# Mutating a minibinder against a bacterial sulfotransferase

The target was a sulfotransferase family protein from a Deltaproteobacteria bacterium.

Target sequence: MTGGESFITVVSGLPRSGTSLMLQMLEAGGLPVLVDTERPADVHNPRGYFEYAAVRALGRDASWICEARGRAIKVIHLLLCALPVEHSYRVILMRRDPLEVVASQTAMLGGDPPGAPSRERLAEIFSAQLDEVVDWLSGRPEFELLQVDFGDAVERPREVAVGVCGFLDRDLDVKAMAAAVDRSLHRQQGEGSV

The site combined a hydrophobic patch, formed by helices and loops, with a proline-rich loop and several charged side chains around the rim. The binder was an 80-residue miniprotein with three helices.

Starting design: MEDLELLEEVFKKLYDKHVPNDDDDKEFDPLPLTKSEVISVLLLIAYVWFRGSKPLSREEIFEVVENLMEVLWKRYEERR

This is the structural model for those sequences.
Amino acid sequence: MTGGESFITVVSGLPRSGTSLMLQMLEAGGLPVLVDTERPADVHNPRGYFEYAAVRALGRDASWICEARGRAIKVIHLLLCALPVEHSYRVILMRRDPLEVVASQTAMLGGDPPGAPSRERLAEIFSAQLDEVVDWLSGRPEFELLQVDFGDAVERPREVAVGVCGFLDRDLDVKAMAAAVDRSLHRQQGEGSV
Amino acid sequence: MEDLELLEEVFKKLYDKHVPNDDDDKEFDPLPLTKSEVISVLLLIAYVWFRGSKPLSREEIFEVVENLMEVLWKRYEERR
């Protein structure tokens, strides 16, 4: 039946790396998502952020984590190390050109933070953070990892969807997953490109 | 803008709580990072994570900042 499917699917990455897009794909494919309405859709994420507010306290309170079994949840890269060791996780880590990530983040802020290093330096730091996260996950048996390039999800969504379904050992609706990407891109109108 | 200044002040205070005053600023992260760089990265992540249609209260901002710093500090200690 589904005894081996009690793991938690975690969509992770830097803020603005395509984590919401991946959750949209998973939901469209038929995987339940654990989200709330605390952060409504806006111009930056017209289809919503796909967040669960309890995650922000994950390092201090993970009593809710069992509710994520058999579901997908968004956890930013820095909080992956705070996930309780008693559960099994399959992490889909979204990767995106770090300069594009920084550009999207600063657009949300309306400019650079005071005293911030250059955008190129921020991109280096974020890239190193992700590499460290990948290394940390590889040393821990409770995690399985799939890295997904944001550009691949945009350009070849069906191939990405097939790979994700294989990684999750689930027979999700690949056509619906790919269609979710097309709808999301139409609404975002090429943010950060032209 | 005032929210960013407040958030920066809170991160600096919490950084000083967890990082010894005089010698560890370059070994907090896999890259050699200054205190300023650590704080700027955490500001950007935290602010983007909260930036939405509903501003958080000062208490909610402090809670998330404290949690992020505690998680990062724990990883730093595990790698020493």
């Amino acid at each position: 039946m589904t005894g081996g499917e009690s793991f938690i699917t975690v969509v992770s990455g830097l803020p603005r790396s395509g984590t919401s897009l991946m959750l949209q794909m998973l939901e469209a494919g038929g995987l339940p998502v654990l989200v709330d309405t605390e952060r409504p859709a806006d111009v930056h994420n017209p289809r919503g952020y796909f967040e669960y507010a309890a995650v922000r306290a994950l390092g201090r309170d993970a009593s809710w984590i069992c509710e994520a079994r058999g579901r997908a949840i968004k956890v930013i890269h820095l909080l992956l190390c705070a996930l309780p060791v008693e559960h099994s996780y399959r992490v889909i880590l979204m990767r995106r050109d770090p300069l594009e990530v920084v550009a999207s983040q600063t657009a949300m802020l309306g400019g650079d933070p005071p005293g911030a290093p250059s955008r190129e330096r921020l991109a280096e730091i974020f890239s190193a953070q992700l590499d460290e996260v990948v290394d940390w996950l590889s040393g821990r048996p409770e995690f399985e990892l799939l890295q997904v390039d944001f550009g691949d999800a945009v350009e070849r969504p069906r191939e990405v969807a097939v790979g994700v379904c294989g990684f999750l050992d689930r027979d999700l609706d690949v056509k619906a997953m790919a269609a979710a990407v097309d709808r999301s891109l139409h609404r975002q109108q090429g943010e950060g490109s032209v | 803008m005032e929210d960013l200044e407040l958030l920066e002040e809170v991160f600096k205070k919490l950084y000083d709580k967890h990082v010894p005053n005089d010698d560890d600023d370059k070994e907090f992260d896999p890259l050699p990072l200054t205190k300023s760089e650590v704080i700027s990265v955490l500001l950007l992540i935290a602010y983007v994570w909260f930036r939405g249609s509903k501003p958080l209260s000062r208490e909610e901002i402090f809670e998330v900042v404290e949690n992020l710093m505690e998680v990062l500090w724990k990883r730093y200690e595990e790698r020493r």

Nothing was measured experimentally; all structures and binding effects are computational predictions. Each trial was compared with the reference, the best design up to that point.

## Trial 1: L42N and R51Q

Both mutations fell in binder helix 2. Leu42 had grazed target Leu78, while Arg51 had packed on target Met108 and hydrogen-bonded to its backbone and to target Arg39. Compared with the reference, the variant showed a predicted loss of affinity.

No reliable pose emerged. Glutamine may have been too short to replace the arginine, or the polar asparagine may have destabilized the helix.

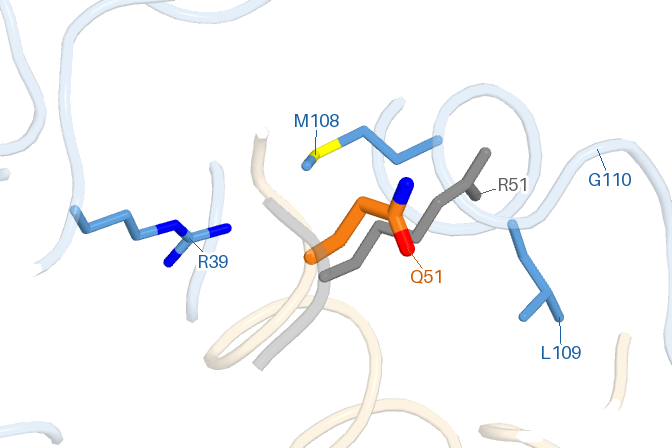
R51Q near target Arg39 and Met108, with the old side chain gray, the new one orange and target residues blue. Each close-up shows one of several predicted models, with close polar atoms joined by dashes; a bond that most other predictions lack is treated as absent in the text.

## Trial 2: E37Q and E70K

Binder Glu37, in helix 2, had formed a salt bridge with target Arg121 and packed on target Pro117 and Ile125. Glu70, in helix 3, had brushed target Arg60. On evaluation, this binder was predicted to bind more weakly than the reference.

Its placement was uncertain. Both mutations removed negative charge near a target arginine, which probably reduced attraction.

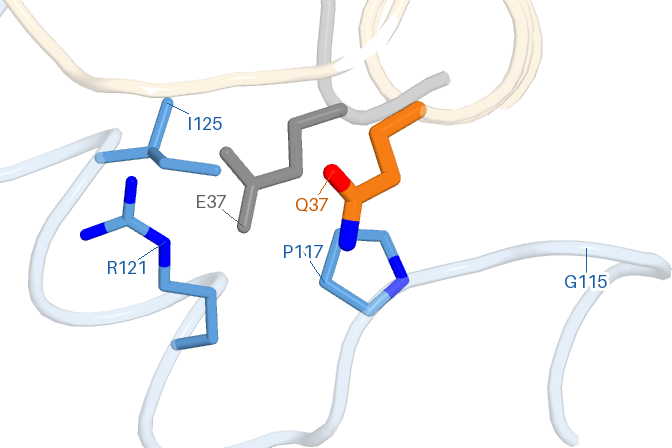
E37Q with target Pro117, Arg121 and Ile125.

## Trial 3: S40M and G52E

In binder helix 2, Ser40 had rested on target Pro117, and Gly52 had barely reached target Arg39 and Asp42. With these mutations, the prediction was that binding would probably be improved.

Met40 spread across target Pro113, Ala116 and Pro117, and Glu52 formed salt bridges with target Arg16 and Lys74. Placing an acid between two positive charges plausibly outweighed the loss of two binder backbone hydrogen bonds to target Arg39, although methionine may also have contributed. This design became the reference.

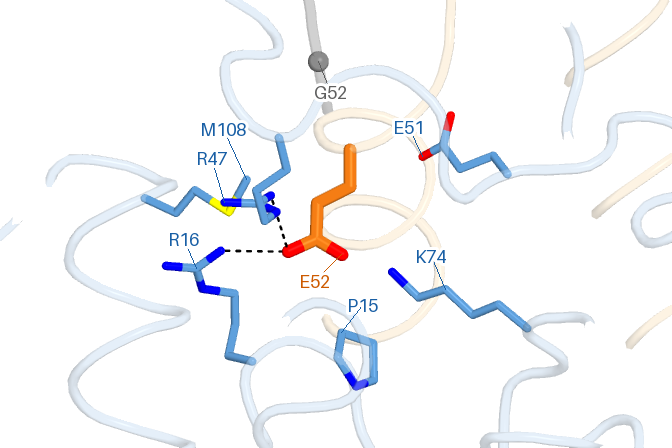
G52E with target Arg16 and Lys74, the old binder laid onto the new pose.

## Trial 4: S53R and E66Q

Binder Ser53, at the end of helix 2, had lightly touched target Glu51. Glu66, in helix 3, had packed and formed a salt bridge with target Arg60. With both mutations, modelled engagement was severely impaired.

The complex could not be placed with confidence. Glutamine removed the charge that paired with target Arg60, and a bulky arginine may have fitted poorly at position 53.

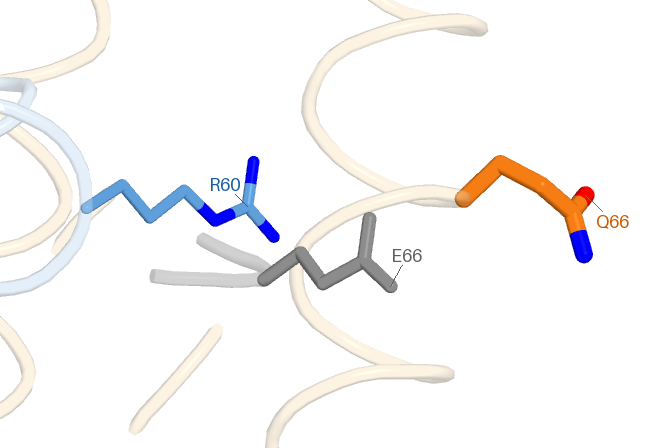
E66Q beside target Arg60, the variant laid onto the earlier design's pose.

## Trial 5: E66R and N67R

In binder helix 3, Glu66 had paired with target Arg60. Asn67 had hydrogen-bonded to the backbone of target Arg56 and Leu58 and packed on target Ala57 and Arg60. Scoring suggested much poorer binding.

No dependable pose was found. Two new arginines facing an already positive patch would be expected to repel it.

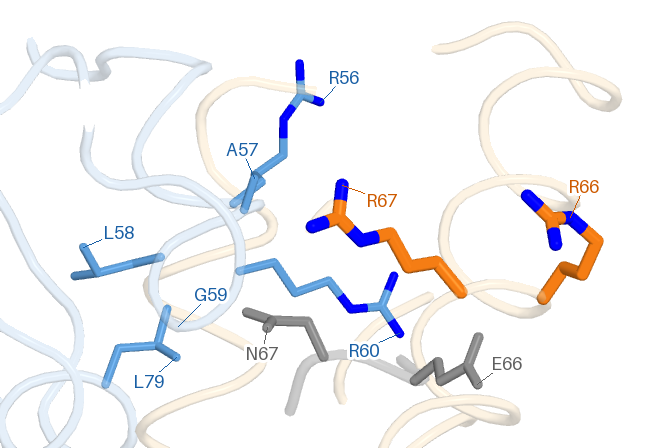
N67R and E66R near target Arg56 and Arg60, the variant laid onto the earlier design's pose.

## Trial 6: D29S and E66D

Binder Asp29, in the loop after helix 1, had made no steady target contact, while Glu66 had lain against target Arg60 in a salt bridge. When the pair was tried, binding rose sharply, per the model.

Ser29 also lacked steady contacts, and Asp66 kept the salt bridge. Binder Asp3 and Leu7 picked up target Leu109, while Met40 and Leu44 lost some packing. The retained charge fitted the earlier results at position 66, but the contacts did not explain so large a gain. Both mutations were carried forward.

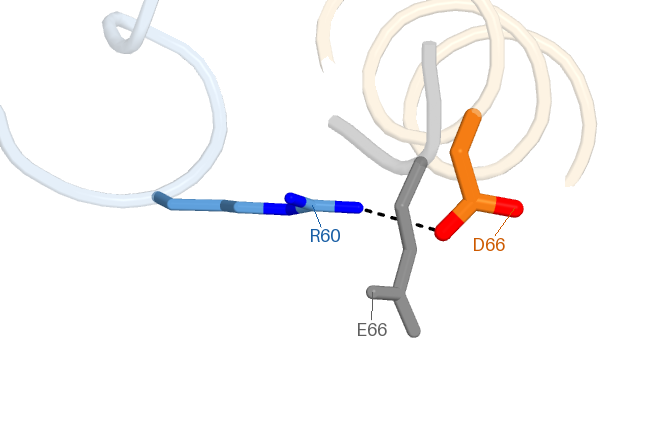
E66D beside target Arg60.

## Trial 7: E8R and V48S

Binder Glu8, in helix 1, had skimmed target Pro114. Val48, in helix 2, had nestled among target Pro15, Arg16, Gln105, Met108 and Leu109. Relative to the reference, the variant showed essentially no change in predicted affinity.

Arg8 remained marginal, and Ser48 reached only target Pro15 and Gln105. New packing by binder Leu4, Met40 and Tyr47 may have compensated for the smaller side chain. The reference was retained.

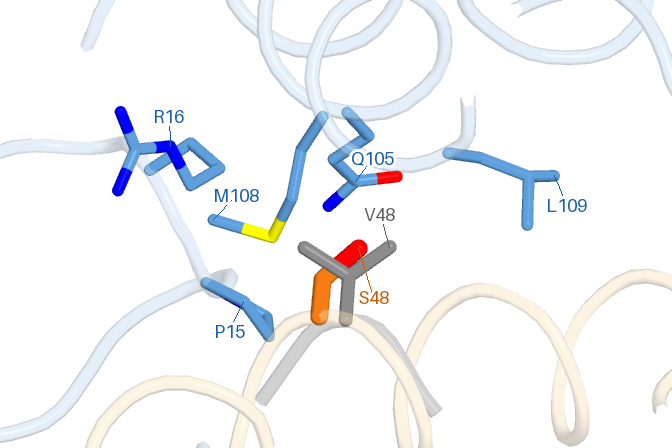
V48S among target Pro15, Arg16, Gln105, Met108 and Leu109.

## Trial 8: L7I and M40S

Binder Leu7, in helix 1, had packed on target Leu109 and Pro113, and Met40 on target Ala116. Once evaluated, this binder was expected to bind more strongly than the reference.

Ile7 lay against target Leu109 and Pro114, and binder Glu8 and Phe11 also settled on that proline. The restored Ser40 hydrogen-bonded to the backbone of target Pro114 and Ala116. A small hydroxyl suits exposed backbone, and together the mutations seemed to seat this loop better. This became the reference.

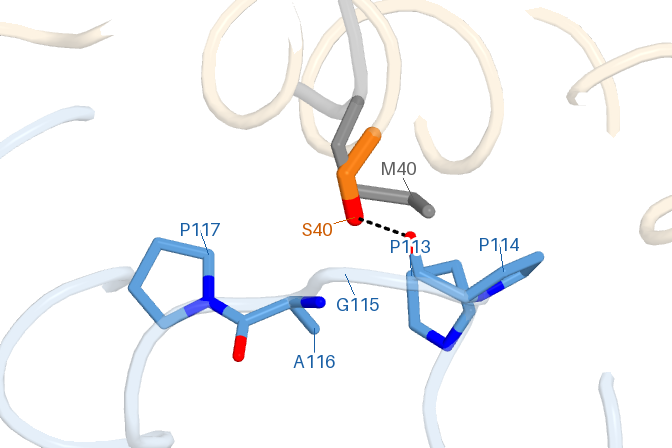
M40S along the target loop from Pro113 to Pro117.

## Trial 9: D3T and K26V

Binder Asp3, early in helix 1, had just reached target Leu109, and loop residue Lys26 had held no lasting contact. The model indicated that these mutations would probably compromise binding.

Thr3 packed on target Leu109, while Val26 made no steady contact. Binder Tyr47 lost its packing and hydrogen bond with target Met108, and binder Trp49 its hydrogen bond to target Glu51. These distant losses may have mattered, though their cause was unclear.

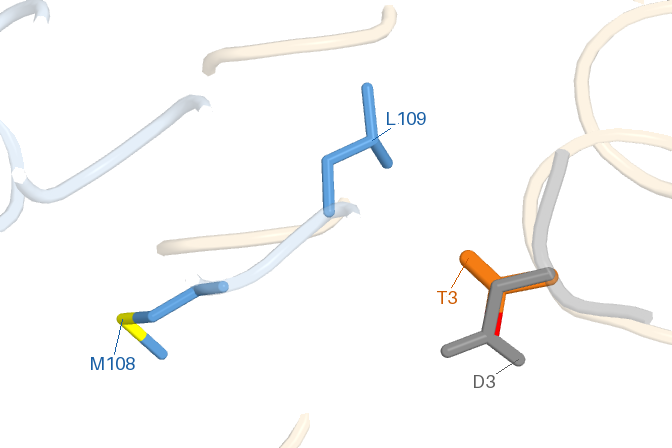
D3T near target Met108 and Leu109.

## Trial 10: Y47V and N67I

Binder Tyr47, in helix 2, had packed on target Met108 and Leu109 and hydrogen-bonded to the former's backbone. Asn67 had hydrogen-bonded to target Arg60 and the backbone of target Leu58. With these mutations, predicted engagement was impaired.

Val47 kept only target Leu109, and Ile67 packed on target Ala57 and Arg60. Neither side chain can hydrogen-bond, which probably cost more than the packing returned. Binder Ser40 also lost its bonds to the target loop.

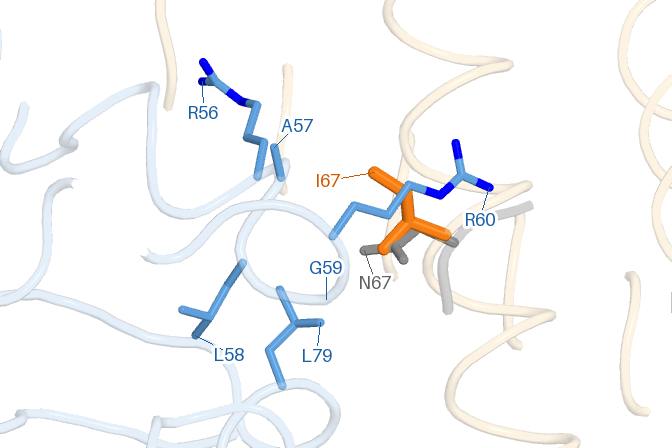
N67I beside target Ala57, Leu58 and Arg60.

## Trial 11: L44I and R75F

Binder Leu44, in helix 2, had touched target Gln105 and Pro113. Arg75, in helix 3, had packed on target Cys81 and Trp136 and paired with target Glu132, close to the like-charged target Arg140. Scoring pointed to poorer binding.

Ile44 added target Leu109 and Leu122, and Phe75 kept the arginine's packing but could not form its salt bridge. That loss may have contributed, as may the release of target Met108 by binder Tyr47.

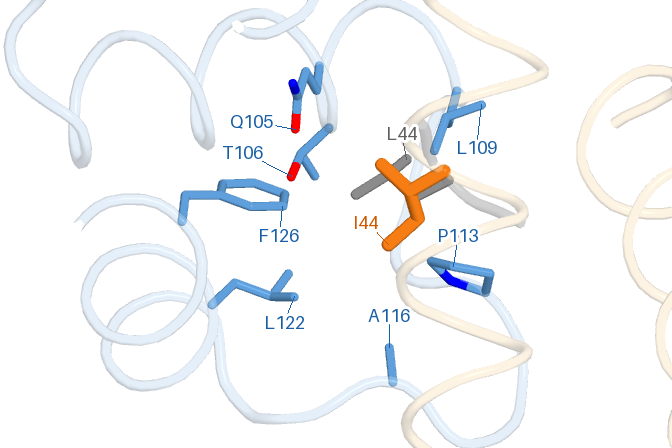
L44I among target Gln105, Leu109, Pro113 and Leu122.

## Trial 12: I45W and L72I

Binder Ile45, in helix 2, had packed on target Pro15 and Phe126, while Leu72, in helix 3, had grazed target Leu78. With the pair in place, modelled binding dropped steeply.

Trp45 touched target Pro15, Ile76 and Leu78 but not Phe126, and Ile72 packed on target Leu78. Binder Trp49 lost target Val55 and Leu79, suggesting that the large new ring displaced its neighbour.

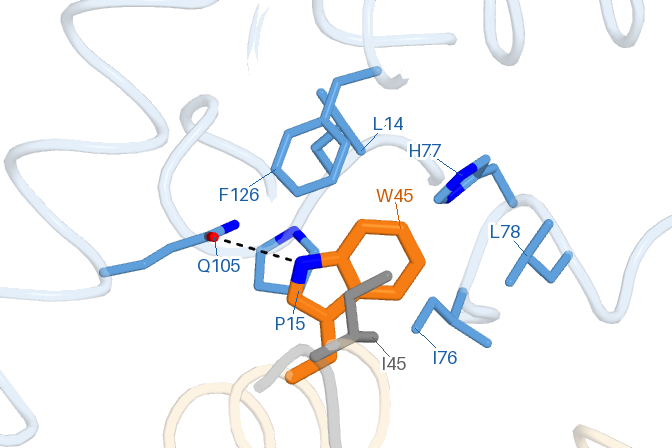
I45W among target Pro15, Ile76, Leu78 and Phe126.

## Trial 13: R51F and E63S

Binder Arg51 had leaned on target Met108, and Glu63, in helix 3, had formed a salt bridge with target Arg60. Against the reference, the variant showed a large predicted loss of affinity.

Phe51 still packed on target Met108, but Ser63 scarcely reached the arginine. The missing salt bridge was one likely cost; binder Tyr47 and Trp49 also lost their hydrogen bonds.

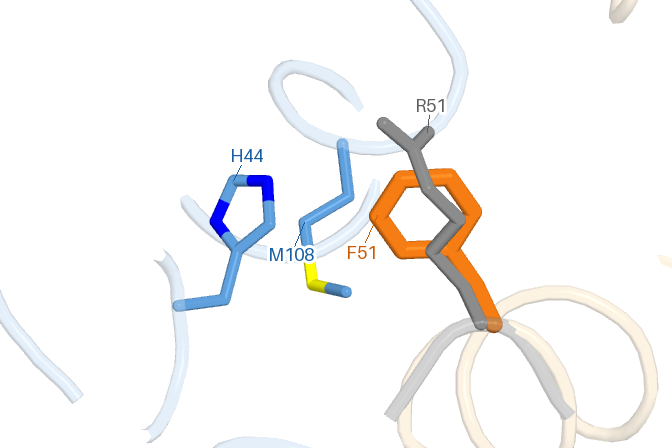
R51F with target His44 and Met108.

## Trial 14: D3E and V48I

Binder Asp3 had brushed target Leu109, and Val48 had sat against target Pro15, Arg16, Gln105 and Met108. Evaluation predicted that this binder would bind far more weakly than the reference.

Glu3 held no steady contact. Ile48 kept the valine's partners, but binder Tyr47 came away from target Met108. Since serine had been tolerated at position 48 in an earlier background, the extra methyl group may have crowded a tight space.

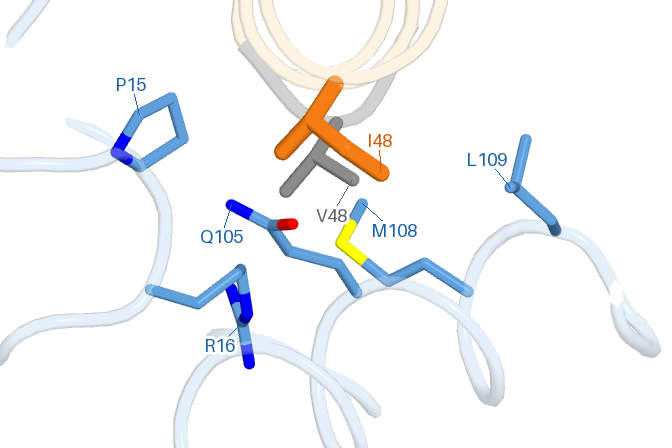
V48I among target Pro15, Arg16, Gln105 and Met108.

## Trial 15: F11M and E60Q

Binder Phe11, in helix 1, had covered target Pro114, and binder Glu60, in helix 3, had paired with target Arg56. By prediction, these mutations would probably compromise binding.

Met11 still touched the proline, whereas Gln60 barely met the arginine. Losing the salt bridge was a plausible cause, though methionine may also stack on proline less well than an aromatic ring does.

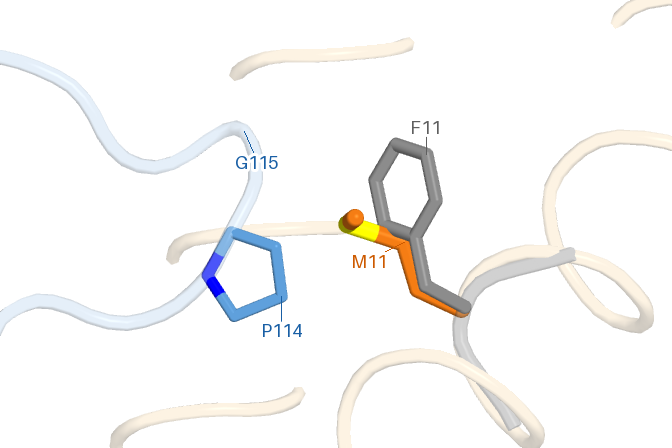
F11M beside target Pro114 and Gly115.

## Trial 16: L4F and P30L

Binder Leu4, in helix 1, had packed on target Leu109 and Gly111, and loop residue Pro30 on target Ala128 and Glu132. With these mutations, computed engagement was greatly impaired.

Phe4 touched target Leu109 and Pro113, and Leu30 kept only target Glu132. Binder Phe11 and Ser40 lost their hold on the proline-rich loop. The bulkier ring may have nudged that loop, or removing proline may have loosened the binder's own.

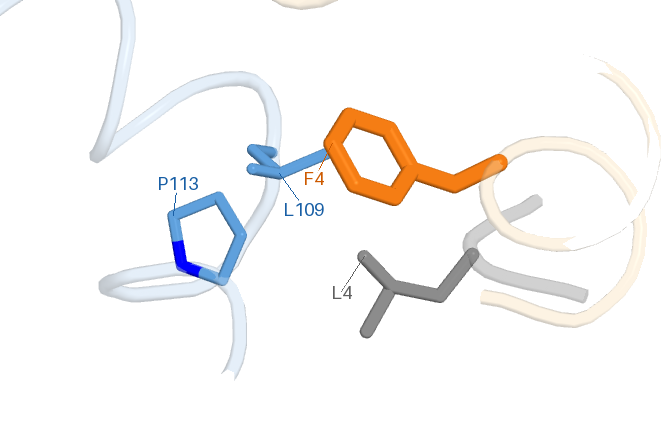
L4F with target Leu109 and Pro113, the old binder laid onto the new pose.

## Trial 17: L44I and L68F

Binder Leu44 had contacted target Gln105 and Pro113, and Leu68, in helix 3, target Ile76, Leu78 and Leu79. When these were tried, binding fell, per the model.

Ile44 exchanged target Pro113 for Leu109 and Leu122, and Phe68 lost target Leu78. Binder Glu37 gained a salt bridge with target Arg121, but Phe11 and Ser40 again released the target loop. Both L44I variants fared worse, hinting that leucine fitted better, though the mutation was never isolated.

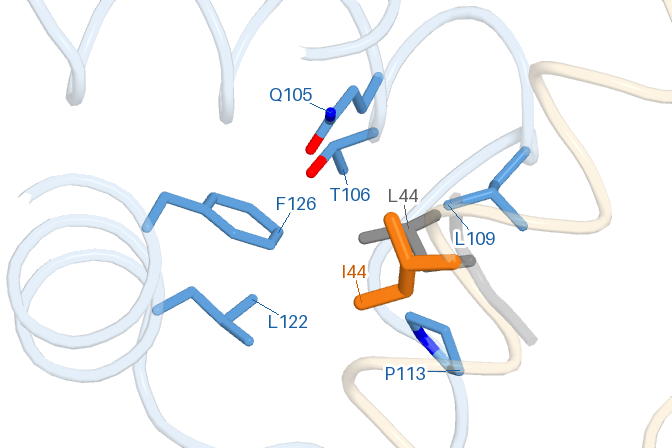
L44I with target Gln105, Leu109, Pro113 and Leu122.

## The final design

The best design came from trial 8 and differed from the start by L7I, D29S, G52E and E66D. It was predicted to bind far better, with a confidently modelled interface.

Final sequence: MEDLELIEEVFKKLYDKHVPNDDDDKEFSPLPLTKSEVISVLLLIAYVWFRESKPLSREEIFEVVDNLMEVLWKRYEERR

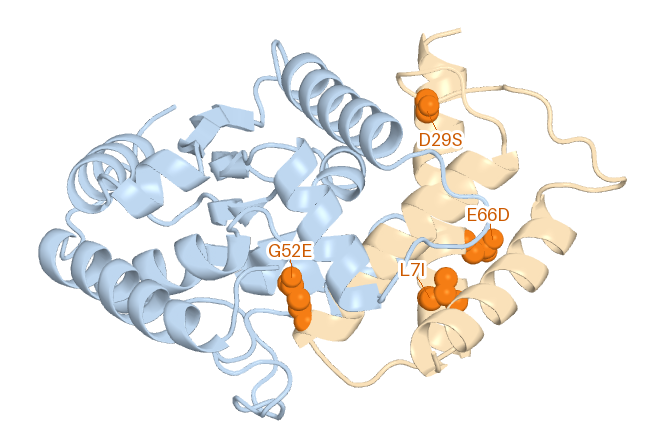
The final complex, target pale blue and binder pale orange, with side chains that differ from the start as orange spheres.

## What this target wants

Because mutations came in pairs, preferences at single positions remain inferences. The predictions favored moderately sized hydrophobic residues at binder positions 44, 45, 48 and 68, facing target Pro15, Ile76, Leu78, Met108 and Pro113, with binder Trp49 on target Ile76 and Leu79.

At the rim, they favored acids: binder Glu52 for target Arg16 and Lys74, Glu60 for target Arg56, and Glu63 and Asp66 for target Arg60. Binder Arg75 supplied the opposite charge for target Glu132. Hydrogen bonds to target backbone called for polar groups at binder Ser40, Tyr47 and Asn67, while binder Ile7 and Phe11 provided hydrophobic cover for target Pro114.

The predictions argued against enlarging snugly packed residues, removing acids near target arginines, or placing positive charge opposite target Arg60. Extra packing did not rescue variants that lost the hydrogen bonds from binder Ser40 or Tyr47.